Notes on a computed minibinder for a LexA family protein

A tryptophan on a short surface helix is the most distinctive feature of this site. It belongs to the target, a LexA family protein from Microbulbifer, and it sits among isoleucines, with a histidine next to it on the same helix. Beside this greasy patch run strands carrying valine, leucine and tyrosine, and charged arginine, aspartate and lysine side chains are dotted around them. LexA proteins are best known as repressors of the bacterial response to DNA damage. The chain used here may be only one domain of the protein.

Target sequence: MSASVRLFRRRADPGIAPDSIHRWIIQRPHSTYLVRAEGRSMQGLGIHHGSLLVVDRGADLRDKDIVIAGCSDGFLVKQYREAPQRLVSAHPEYPDIVLSRAPEFDLDGVVIASLTKYRSPT

The binder is a 64-residue minibinder, with two helices joined by a short connection and flanked by loops at both ends.

Starting binder sequence: QNRIIPISFEDFKQIFEKYDKRFEELSKTGSSEEIRELLQELIQELIEEFDEAAKNQPLNFPKA

Structure prediction before any mutation:
């Protein structure tokens, strides 16, 4: 296997094949952008270094969503959690960012898919 | 607040559409191997286009 598509927002109507690739992946094209992930802290959630992420700014935010978070130092890929509202990584060494105590962070969309090209293992 | 400067789906739409006819045919009669080959070609082309577009823009590589 040399490539894969991973969907984080599951279809509600299984068994119907889409008639185009972008309709299979993307729900709101006008609010959707692409970005490459850098780093490995989210591998446990299917996001790999160099993955191309499909991000929808129009998606409703839900607990356990993967999100793009921005601050003055750049952008992060994190999992959003509720109670309290916070940003977490899939790696236990990274501290949670509790949003009520970190107003410098803002959310820039929900990651709805990850597109990954695999290399041969060596 | 800062927002990522997006490379929007519209800038990639033509790349996706390039594969639509093959995808439609393969979804009817194709093997899983043929679909995987299509996806490999699509993803490689999207990555190349993203990397080319990113040379002239602020960093679009959020840290994971």
């Amino acid at each position: 296997m040399s490539a894969s598509v991973r969907l984080f927002r599951r279809r509600a109507d299984p068994g119907i094949a889409p008639d185009s690739i972008h309709r299979w992946i993307i729900q709101r094209p006008h609010s959707t952008y692409l970005v490459r992930a850098e780093g490995r802290s989210m591998q446990g959630l299917g996001i790999h270094h160099g993955s191309l992420l499909v991000v929808d700014r129009g998606a409703d935010l839900r607990d356990k969503d993967i999100v793009i978070a921005g601050c003055s130092d750049g952008f992060l890929v994190k999992q959003y959690r509720e109670a309290p509202q916070r940003l977490v990584s899939a790696h236990p060494e990274y501290p949670d960012i509790v949003l009520s105590r970190a107003p410098e962070f803002d959310l820039d969309g929900v990651v709805i898919a990850s597109l990954t090209k695999y290399r041969s293992p060596t | 607040q800062n927002r990522i400067i997006p490379i929007s789906f519209e800038d990639f739409k033509q790349i996706f559409e390039k594969y639509d006819k093959r995808f439609e045919e393969l979804s009817k009669t194709g093997s899983s191997e043929e679909i995987r080959e299509l996806l490999q070609e699509l993803i490689q082309e999207l990555i190349e286009e993203f990397d080319e577009a990113a040379k002239n823009q602020p960093l679009n590589f959020p840290k994971a």

The tryptophan is the target's Trp24, and its helix also carries Ile21, His22 and Ile25. In the starting model, helix 1 of the binder laid Phe9, Phe16 and Phe23 along this region, and helix 2 brought Leu39 against Val5 and Trp24. The binder's C-terminal loop ran beside the target's strands. All of this is computed: the structures are models, each verdict on binding rests on a predicted score for the interface, and nothing was measured.

The first variant carried glutamate in place of Gln40. Tagged with this edit, the binder was predicted to bind the target less readily, so the starting design stayed the best design so far. Gln40, on helix 2, had rested against the target's Ser2 and Ala3; Glu40 touched Val5 instead. A likely reason is that a charged side chain is poorly suited to a nonpolar neighbor such as valine. Contacts from the binder's Phe9 to His22 and from its Phe23 to Pro18 also disappeared.

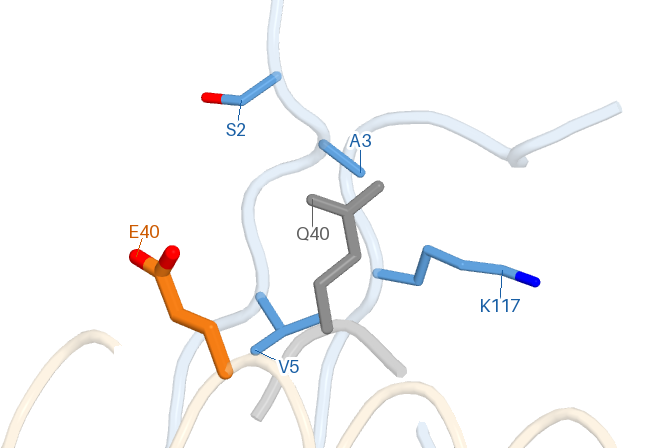
Glutamate in place of Gln40, with the old side chain in gray, the new one in orange and the target's Ser2, Ala3, Val5 and Lys117 in blue. Throughout, dashed lines are the polar contacts of just the one model drawn; the description keeps to bonds found in a majority of the models.

The next variant had phenylalanine in place of Leu39. When this edit was introduced into the best design so far, predicted binding to the target improved, and the edit was carried forward. Leu39 had touched the target's Val5 and Trp24 from helix 2. Phe39 kept Val5 and reached Ile21, although its contact with Trp24 was no longer counted. The larger aromatic ring probably suits this greasy patch better than leucine did.

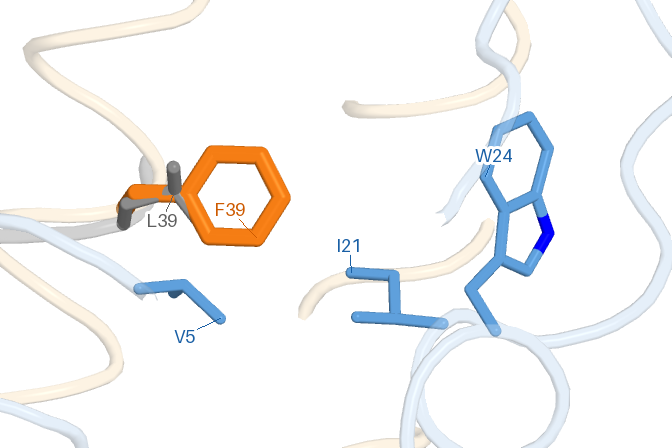
Phenylalanine in place of Leu39, near the target's Val5, Ile21 and Trp24.

Another variant combined methionine in place of Pro6, histidine in place of Ile47 and tyrosine in place of Phe50. Introduced into the best design so far, the three edits produced a predicted gain in binding to the target, and all were kept. In the N-terminal loop, Met6 held Pro6's contact with Tyr33 and added Val35. On helix 2, Ile47 had made only loose contacts, whereas His47 hydrogen-bonded to Arg36 and to the backbone of Leu115 while resting on Leu52 and Lys117. Tyr50 kept the packing of Phe50 against Leu34, Val35, Arg36 and Leu52, and added a hydrogen bond to the backbone of Arg36. The new polar contacts may have helped, but the edits were not tested apart. The gain came even though the binder's Arg3 lost its salt bridge with Asp108.

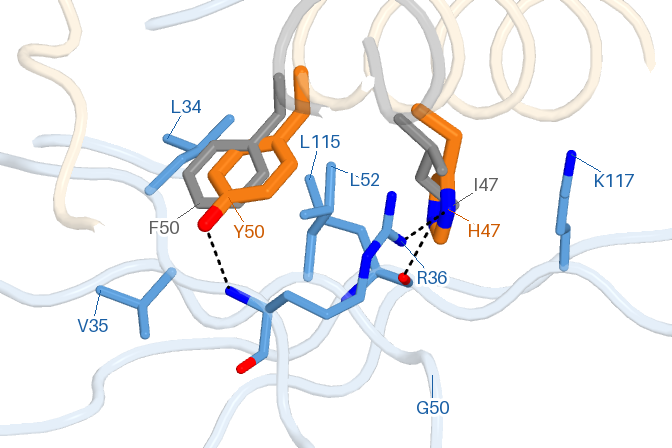
Histidine in place of Ile47 and tyrosine in place of Phe50, near the target's Arg36, Leu52, Leu115 and Lys117.

A further variant put tyrosine in place of Gln40, arginine in place of Lys63 and leucine in place of Ala64. It is thought to have left the binder less able to bind the target, and none of the edits was kept. Tyr40 stayed against Ser2 and Ala3 and added Met1. In the C-terminal loop, Lys63 and Ala64 had both lain only lightly against Arg57; Arg63 made no lasting contact, while Leu64 settled on Arg57. The contacts do not explain the predicted loss.

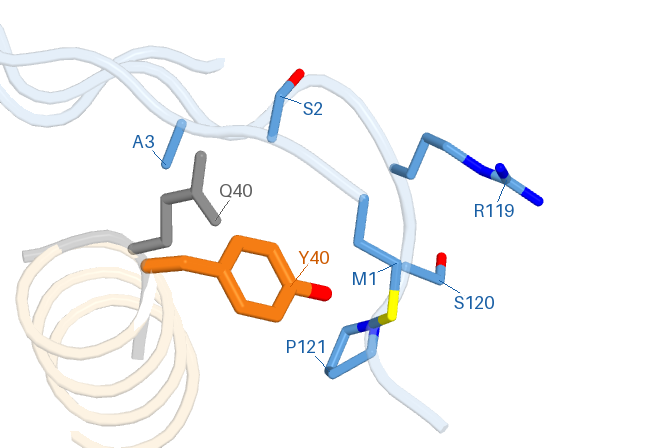
Tyrosine in place of Gln40, near the target's Met1, Ser2 and Ala3.

Then came leucine in place of Ser8, phenylalanine in place of Asp20 and glutamine in place of His47. Think of this trio as a severe predicted downgrade to binding; the best design so far stood. Ser8 had touched Tyr33, Asp20 had hydrogen-bonded to Ser20 and to the backbone of Ile21, and His47 had bonded to Arg36 and the backbone of Leu115. The model of this variant was too uncertain to say what replaced those contacts. One plausible cost is that phenylalanine cannot make the hydrogen bonds of Asp20's side chain, but the share of each edit is unknown.

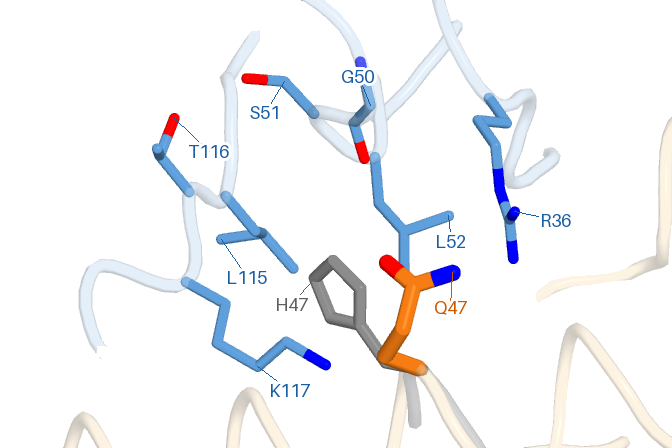
Glutamine in place of His47, near the target's Arg36, Leu52, Leu115 and Lys117.

The following variant tested asparagine in place of Arg3. Looking at this edit, the predicted binding verdict was neutral, and the best design so far was left unchanged. In that design Arg3, in the N-terminal loop, only grazed the target's Phe75, and Asn3 made no lasting contact. There was probably little interaction to lose.

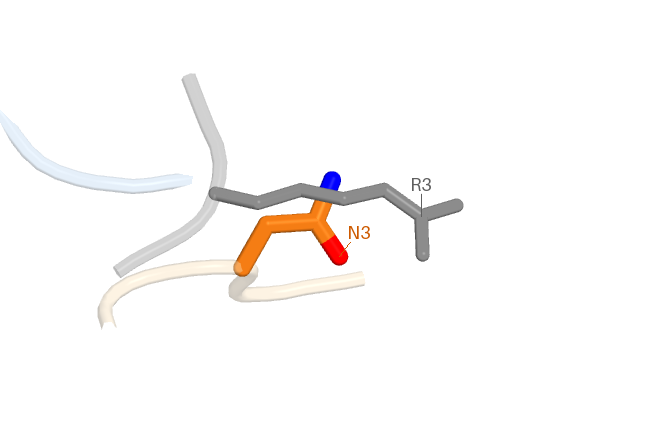
Asparagine in place of Arg3, with no target residue close enough to be drawn.

Tyrosine in place of Phe9 was the only edit in the next variant. Tagged with it, the binder was predicted to bind the target less readily, and phenylalanine stayed. Phe9, on helix 1, sat against His22, Ile26, Pro29 and Thr32, and its backbone paired with that of Thr32. Tyr9 kept every one of these contacts, so they do not account for the loss. The added polar hydroxyl may be unwelcome in a largely nonpolar spot.

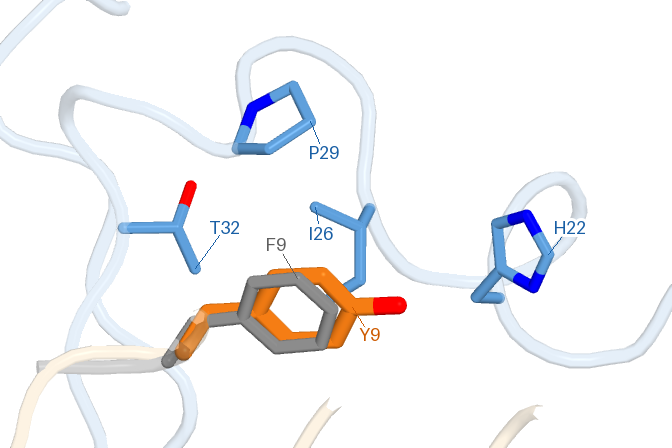
Tyrosine in place of Phe9, near the target's His22, Ile26, Pro29 and Thr32.

The same tyrosine in place of Phe9 was then joined by leucine in place of Phe23. When the pair was introduced into the best design so far, predicted binding to the target declined, and neither edit was kept. Tyr9 this time lost His22 but held Ile26, Pro29 and Thr32. Phe23, further along helix 1, had touched Ile21 and Trp24; Leu23 kept only Ile21. The smaller, non-aromatic side chain may cover the patch less well, though the tyrosine had already been predicted to be harmful alone.

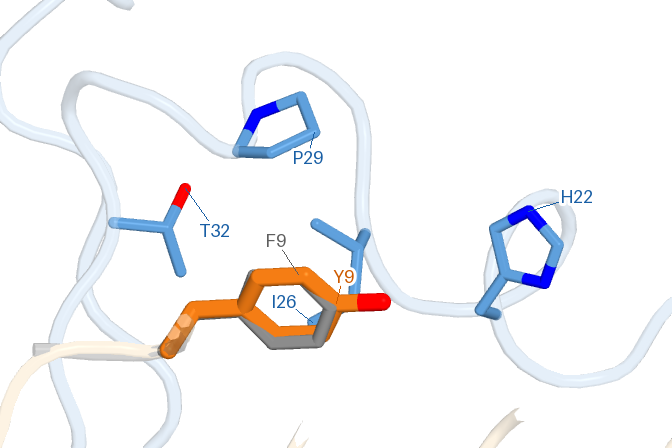
Tyrosine in place of Phe9, in the variant that also changed Phe23, near the target's His22, Ile26, Pro29 and Thr32.

Two helix 2 edits came next, phenylalanine in place of Leu42 and methionine in place of Leu46. Introduced into the best design so far, they produced a predicted gain in binding to the target, and both were carried forward. Leu42 had only brushed Ile21, while Phe42 sat firmly against Ile21 and Ile25. Leu46 had lain loosely near Leu52 and Leu115; Met46 settled on Leu115. Greater nonpolar contact is a reasonable explanation, but the two edits were not separated. The binder's Phe16 also gained Ile25 and Ile26.

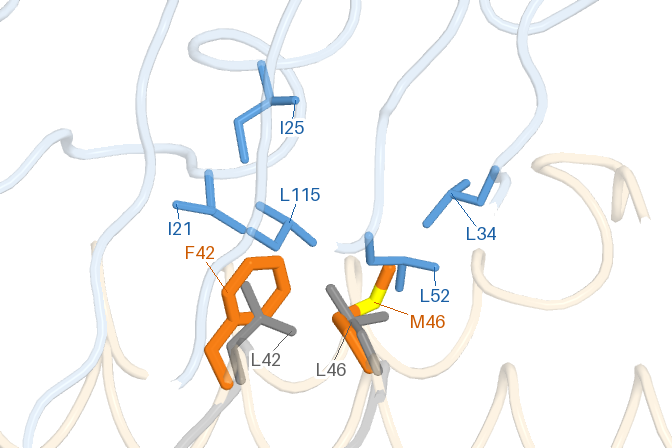
Phenylalanine in place of Leu42 and methionine in place of Leu46, near the target's Ile21, Ile25, Leu52 and Leu115.

The next variant combined serine in place of Gln1, asparagine in place of Ile5 and tyrosine in place of Asp11. It is thought to have left the binder better able to bind the target, and it became the best design so far. The edited positions themselves offer little explanation: Ser1 and Asn5 made only glancing contact with Asp106 and Val35, and Tyr11 made none. The visible change was at the unedited Ile4, whose backbone now hydrogen-bonded to Arg57 and Asp108 while its side chain met Ile68. Which edit mattered is unknown.

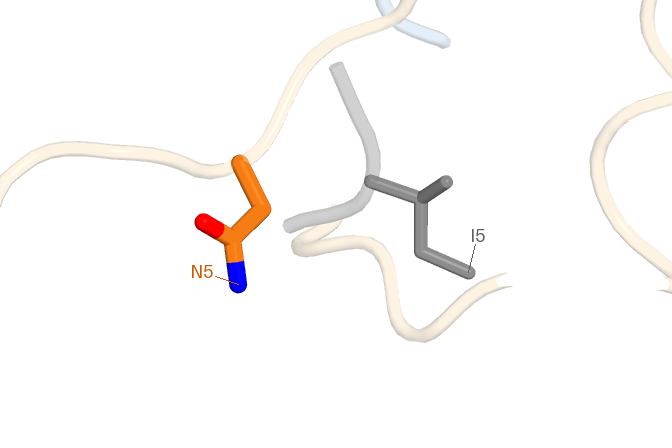
Asparagine in place of Ile5, with the old binder laid onto the new pose and no target residue close enough to be drawn.

Alanine in place of Ser8 and serine in place of Asp51 were tried together. Think of the pair as a predicted downgrade to binding; neither was kept. Ala8 still touched Tyr33. On helix 2, Asp51 had formed a salt bridge with Arg36, and Ser51 made a hydrogen bond there instead. Losing the negative charge opposite arginine is a likely cost, though Ile4 also lost its contacts with Arg57, Asp108 and Ile68.

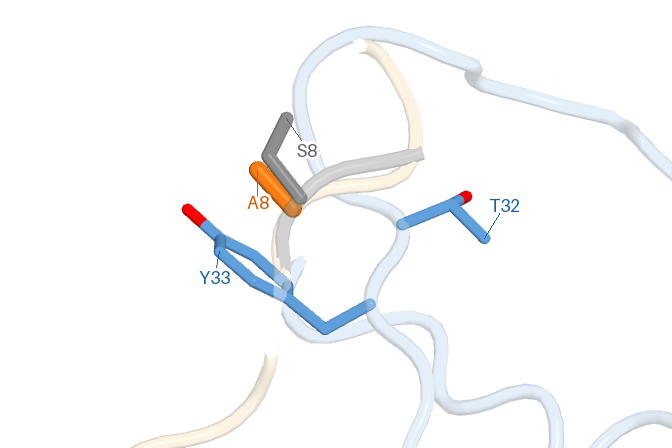
Alanine in place of Ser8, near the target's Thr32 and Tyr33.

Another variant introduced methionine at three positions, in place of Phe16, Tyr19 and Gln44. Looking at these edits, the predicted binding verdict was strongly unfavorable, and the best design so far stood. Phe16 had touched Ile21, His22, Ile25 and Ile26 from helix 1; Met16 held only His22. Met19 grazed Ile21 much as Tyr19 had. On helix 2, Met44 rested on Met1 and Lys117 but lost Gln44's hydrogen bond to Lys117. Losing the aromatic ring at position 16 may have contributed to the drop, but the edits were not separated.

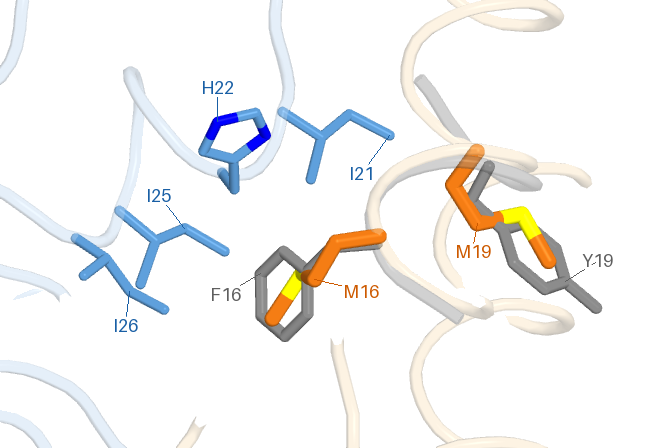
Methionine in place of Phe16 and of Tyr19, near the target's Ile21, His22, Ile25 and Ile26.

Isoleucine in place of Asn2, methionine in place of Phe39 and valine in place of Gln44 made up the following variant. Tagged with all three, the binder was predicted to bind the target less readily, and none was adopted. Ile2 gained a firmer contact with Phe75. Met39 kept Val5, Ile21 and Trp24 but lost Pro18, and Val44 touched Met1 in place of the hydrogen bond to Lys117. Valine cannot make that bond with its side chain, which may be part of the cost.

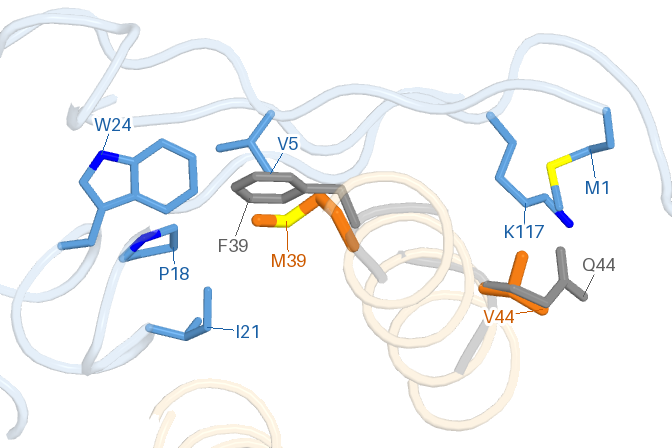
Methionine in place of Phe39 and valine in place of Gln44, near the target's Met1, Val5, Pro18, Ile21, Trp24 and Lys117.

A helix 1 variant carried glutamate in place of Phe16, glutamine in place of Asp20 and tyrosine in place of Leu26. When these were introduced into the best design so far, predicted binding to the target declined sharply, and they were dropped. Glu16 hydrogen-bonded to His22 but gave up Ile21, Ile25 and Ile26. Gln20 touched His22 and lost Asp20's hydrogen bonds to Ser20 and to the backbones of Ile21 and His22. Tyr26 made no lasting contact. A charged residue facing three isoleucines is a probable problem, with the other edits adding uncertainty.

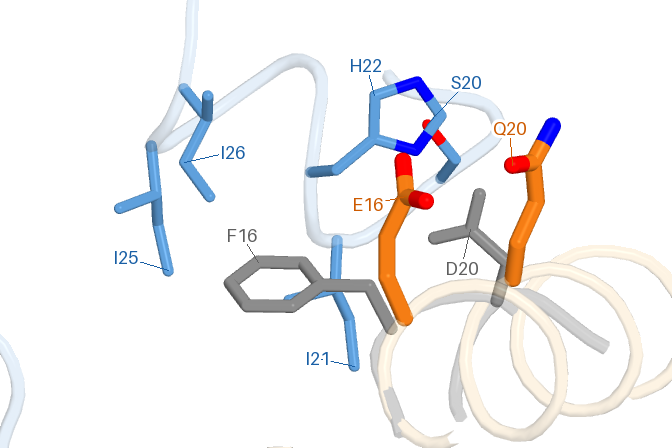
Glutamate in place of Phe16 and glutamine in place of Asp20, near the target's Ser20, Ile21, His22, Ile25 and Ile26.

The next set was isoleucine in place of Met6, threonine in place of Phe42 and valine in place of Lys63. Introduced into the best design so far, it produced a large predicted loss in binding to the target, and the previous residues stayed. Ile6 kept Tyr33 and Val35 but lost Val55 and Arg57. Thr42 kept Ile21 and lost Ile25. Val63 met Gly70, Cys71 and Phe75, while the backbone pairing of Lys63 with Phe75 and Val77 was gone. The small, partly polar threonine probably fills the greasy patch poorly, but the whole binder also shifted, so the causes cannot be divided.

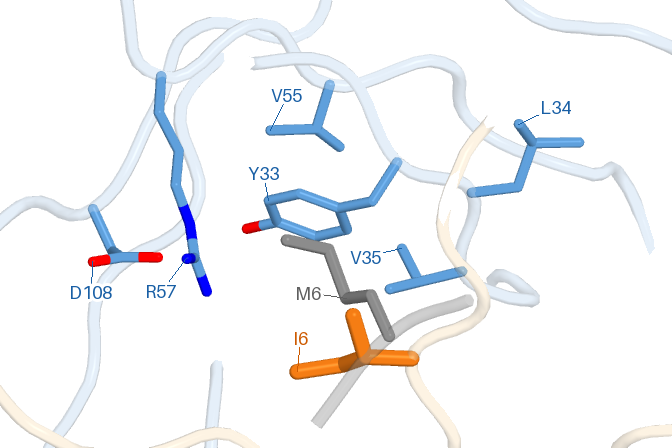
Isoleucine in place of Met6, near the target's Tyr33, Val35, Val55 and Arg57.

Tyrosine in place of Phe16, leucine in place of Asp20 and methionine in place of Lys63 followed. This variant is thought to have left the binder far less able to bind the target, and it was not carried forward. Tyr16 touched Trp24 and Ile26 but lost Ile21, His22 and Ile25. Leu20 rested on His22 without the hydrogen bonds of Asp20, which a leucine side chain cannot replace. Met63 lost the backbone pairing with Phe75 and Val77. The binder again shifted on the target, which blurs the role of each edit.

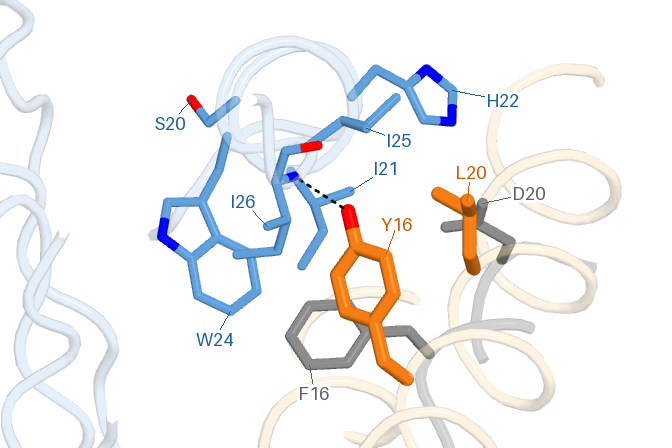
Tyrosine in place of Phe16 and leucine in place of Asp20, near the target's Ser20, Ile21, His22, Trp24 and Ile26.

Another variant had aspartate in place of Phe23, asparagine in place of Ser27 and alanine in place of Pro62. Think of the three as a severe predicted downgrade to binding; the best design so far was unchanged. Asp23 kept Ile21 but lost Pro18, and Asn27 lost Ser27's contacts with Ala17 and Asp19. Ala62, in the C-terminal loop, kept Val35 and Phe75 but lost Ile68, Leu76 and Val77. Putting a charge where a phenylalanine met nonpolar residues is a likely cost, as is the smaller side chain at position 62.

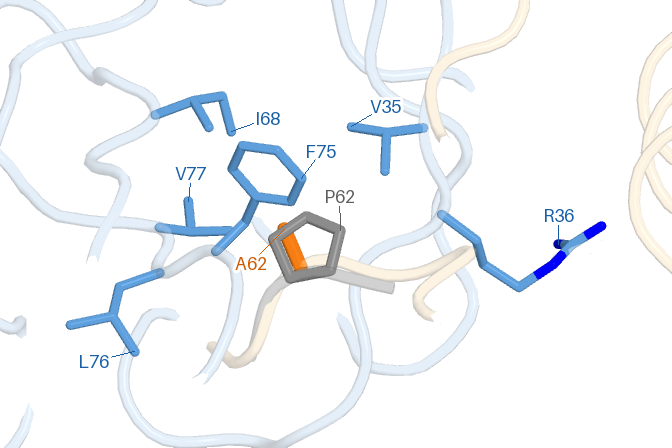
Alanine in place of Pro62, near the target's Val35, Ile68, Phe75, Leu76 and Val77.

The next variant combined glutamine in place of Arg3, leucine in place of Phe23 and tyrosine in place of Asp51. Looking at these edits, the predicted binding verdict was unfavorable, and none was kept. Arg3, which by now packed on Arg57 and formed a salt bridge with Asp108, gave way to a glutamine that only skimmed Phe75. Leu23 made just loose contacts around Pro18 and Ile21, and Tyr51 made no lasting contact in place of the salt bridge with Arg36. The loss of two charge pairs is a plausible cause, though the edits were not tested singly.

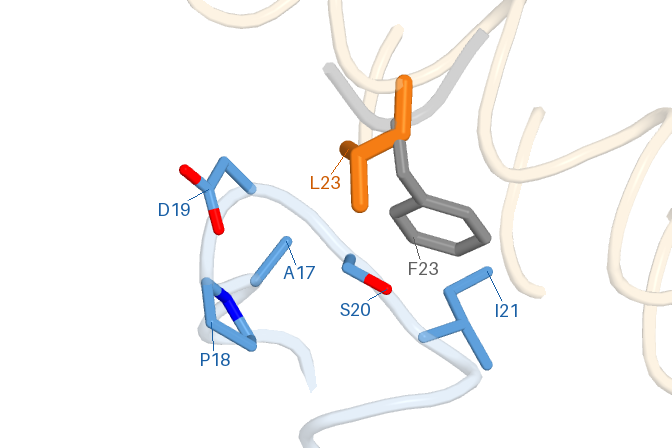
Leucine in place of Phe23, near the target's Ala17, Pro18, Asp19, Ser20 and Ile21.

The overall best was therefore the variant with Ser1, Asn5 and Tyr11, built on the earlier edits Phe39, Met6, His47, Tyr50, Phe42 and Met46. It was predicted to bind far better than the starting design.

Final binder sequence: SNRINMISFEYFKQIFEKYDKRFEELSKTGSSEEIRELFQEFIQEMHEEYDEAAKNQPLNFPKA

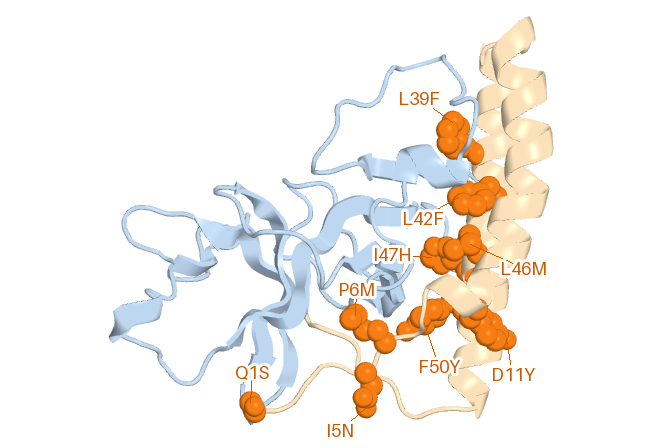
The whole final complex, with the target in pale blue, the binder in pale orange and the side chains that differ from the start as orange spheres.

What this target wants from a binder, as far as the predictions go, is first of all a greasy, largely aromatic face against Ile21, Trp24, Ile25 and their neighbors. Phenylalanine is favored at binder positions 9, 16, 23, 39 and 42. The evidence is clearest at 9, where tyrosine alone was predicted to hurt, and at 39, where phenylalanine alone improved on leucine. At 16, methionine, glutamate and tyrosine all came with large predicted losses, and at 23 leucine and aspartate also did worse, but always alongside other edits. Phe42 arrived together with Met46, so their shares are unknown.

Around this face, the predictions favor polar side chains with specific partners. Asp20 bonds to Ser20 and the neighboring backbone, and phenylalanine, glutamine and leucine there all accompanied large predicted losses. Asp51 pairs with Arg36, Gln44 bonds to Lys117, and His47 reaches Arg36 and the backbone of Leu115; replacements did worse, though only in combinations. Gln40 is best left neutral, since glutamate alone was predicted to weaken binding. Arg3 is less certain: asparagine made no difference when the arginine was barely engaged, and glutamine was tested only with other edits after the salt bridge to Asp108 had formed.

In the loops, Met6 against Tyr33 and Val35, Pro62 against the strand residues around Phe75, and the backbone pairing of Lys63 all belong to the best model, but none was tested alone. The main things to avoid are charge in the greasy patch, shrinking its aromatic side chains, and trading a bonded polar residue for one that cannot bond. Matching contacts is not enough by itself, as Tyr9 showed by keeping its contacts and still being predicted to bind less well.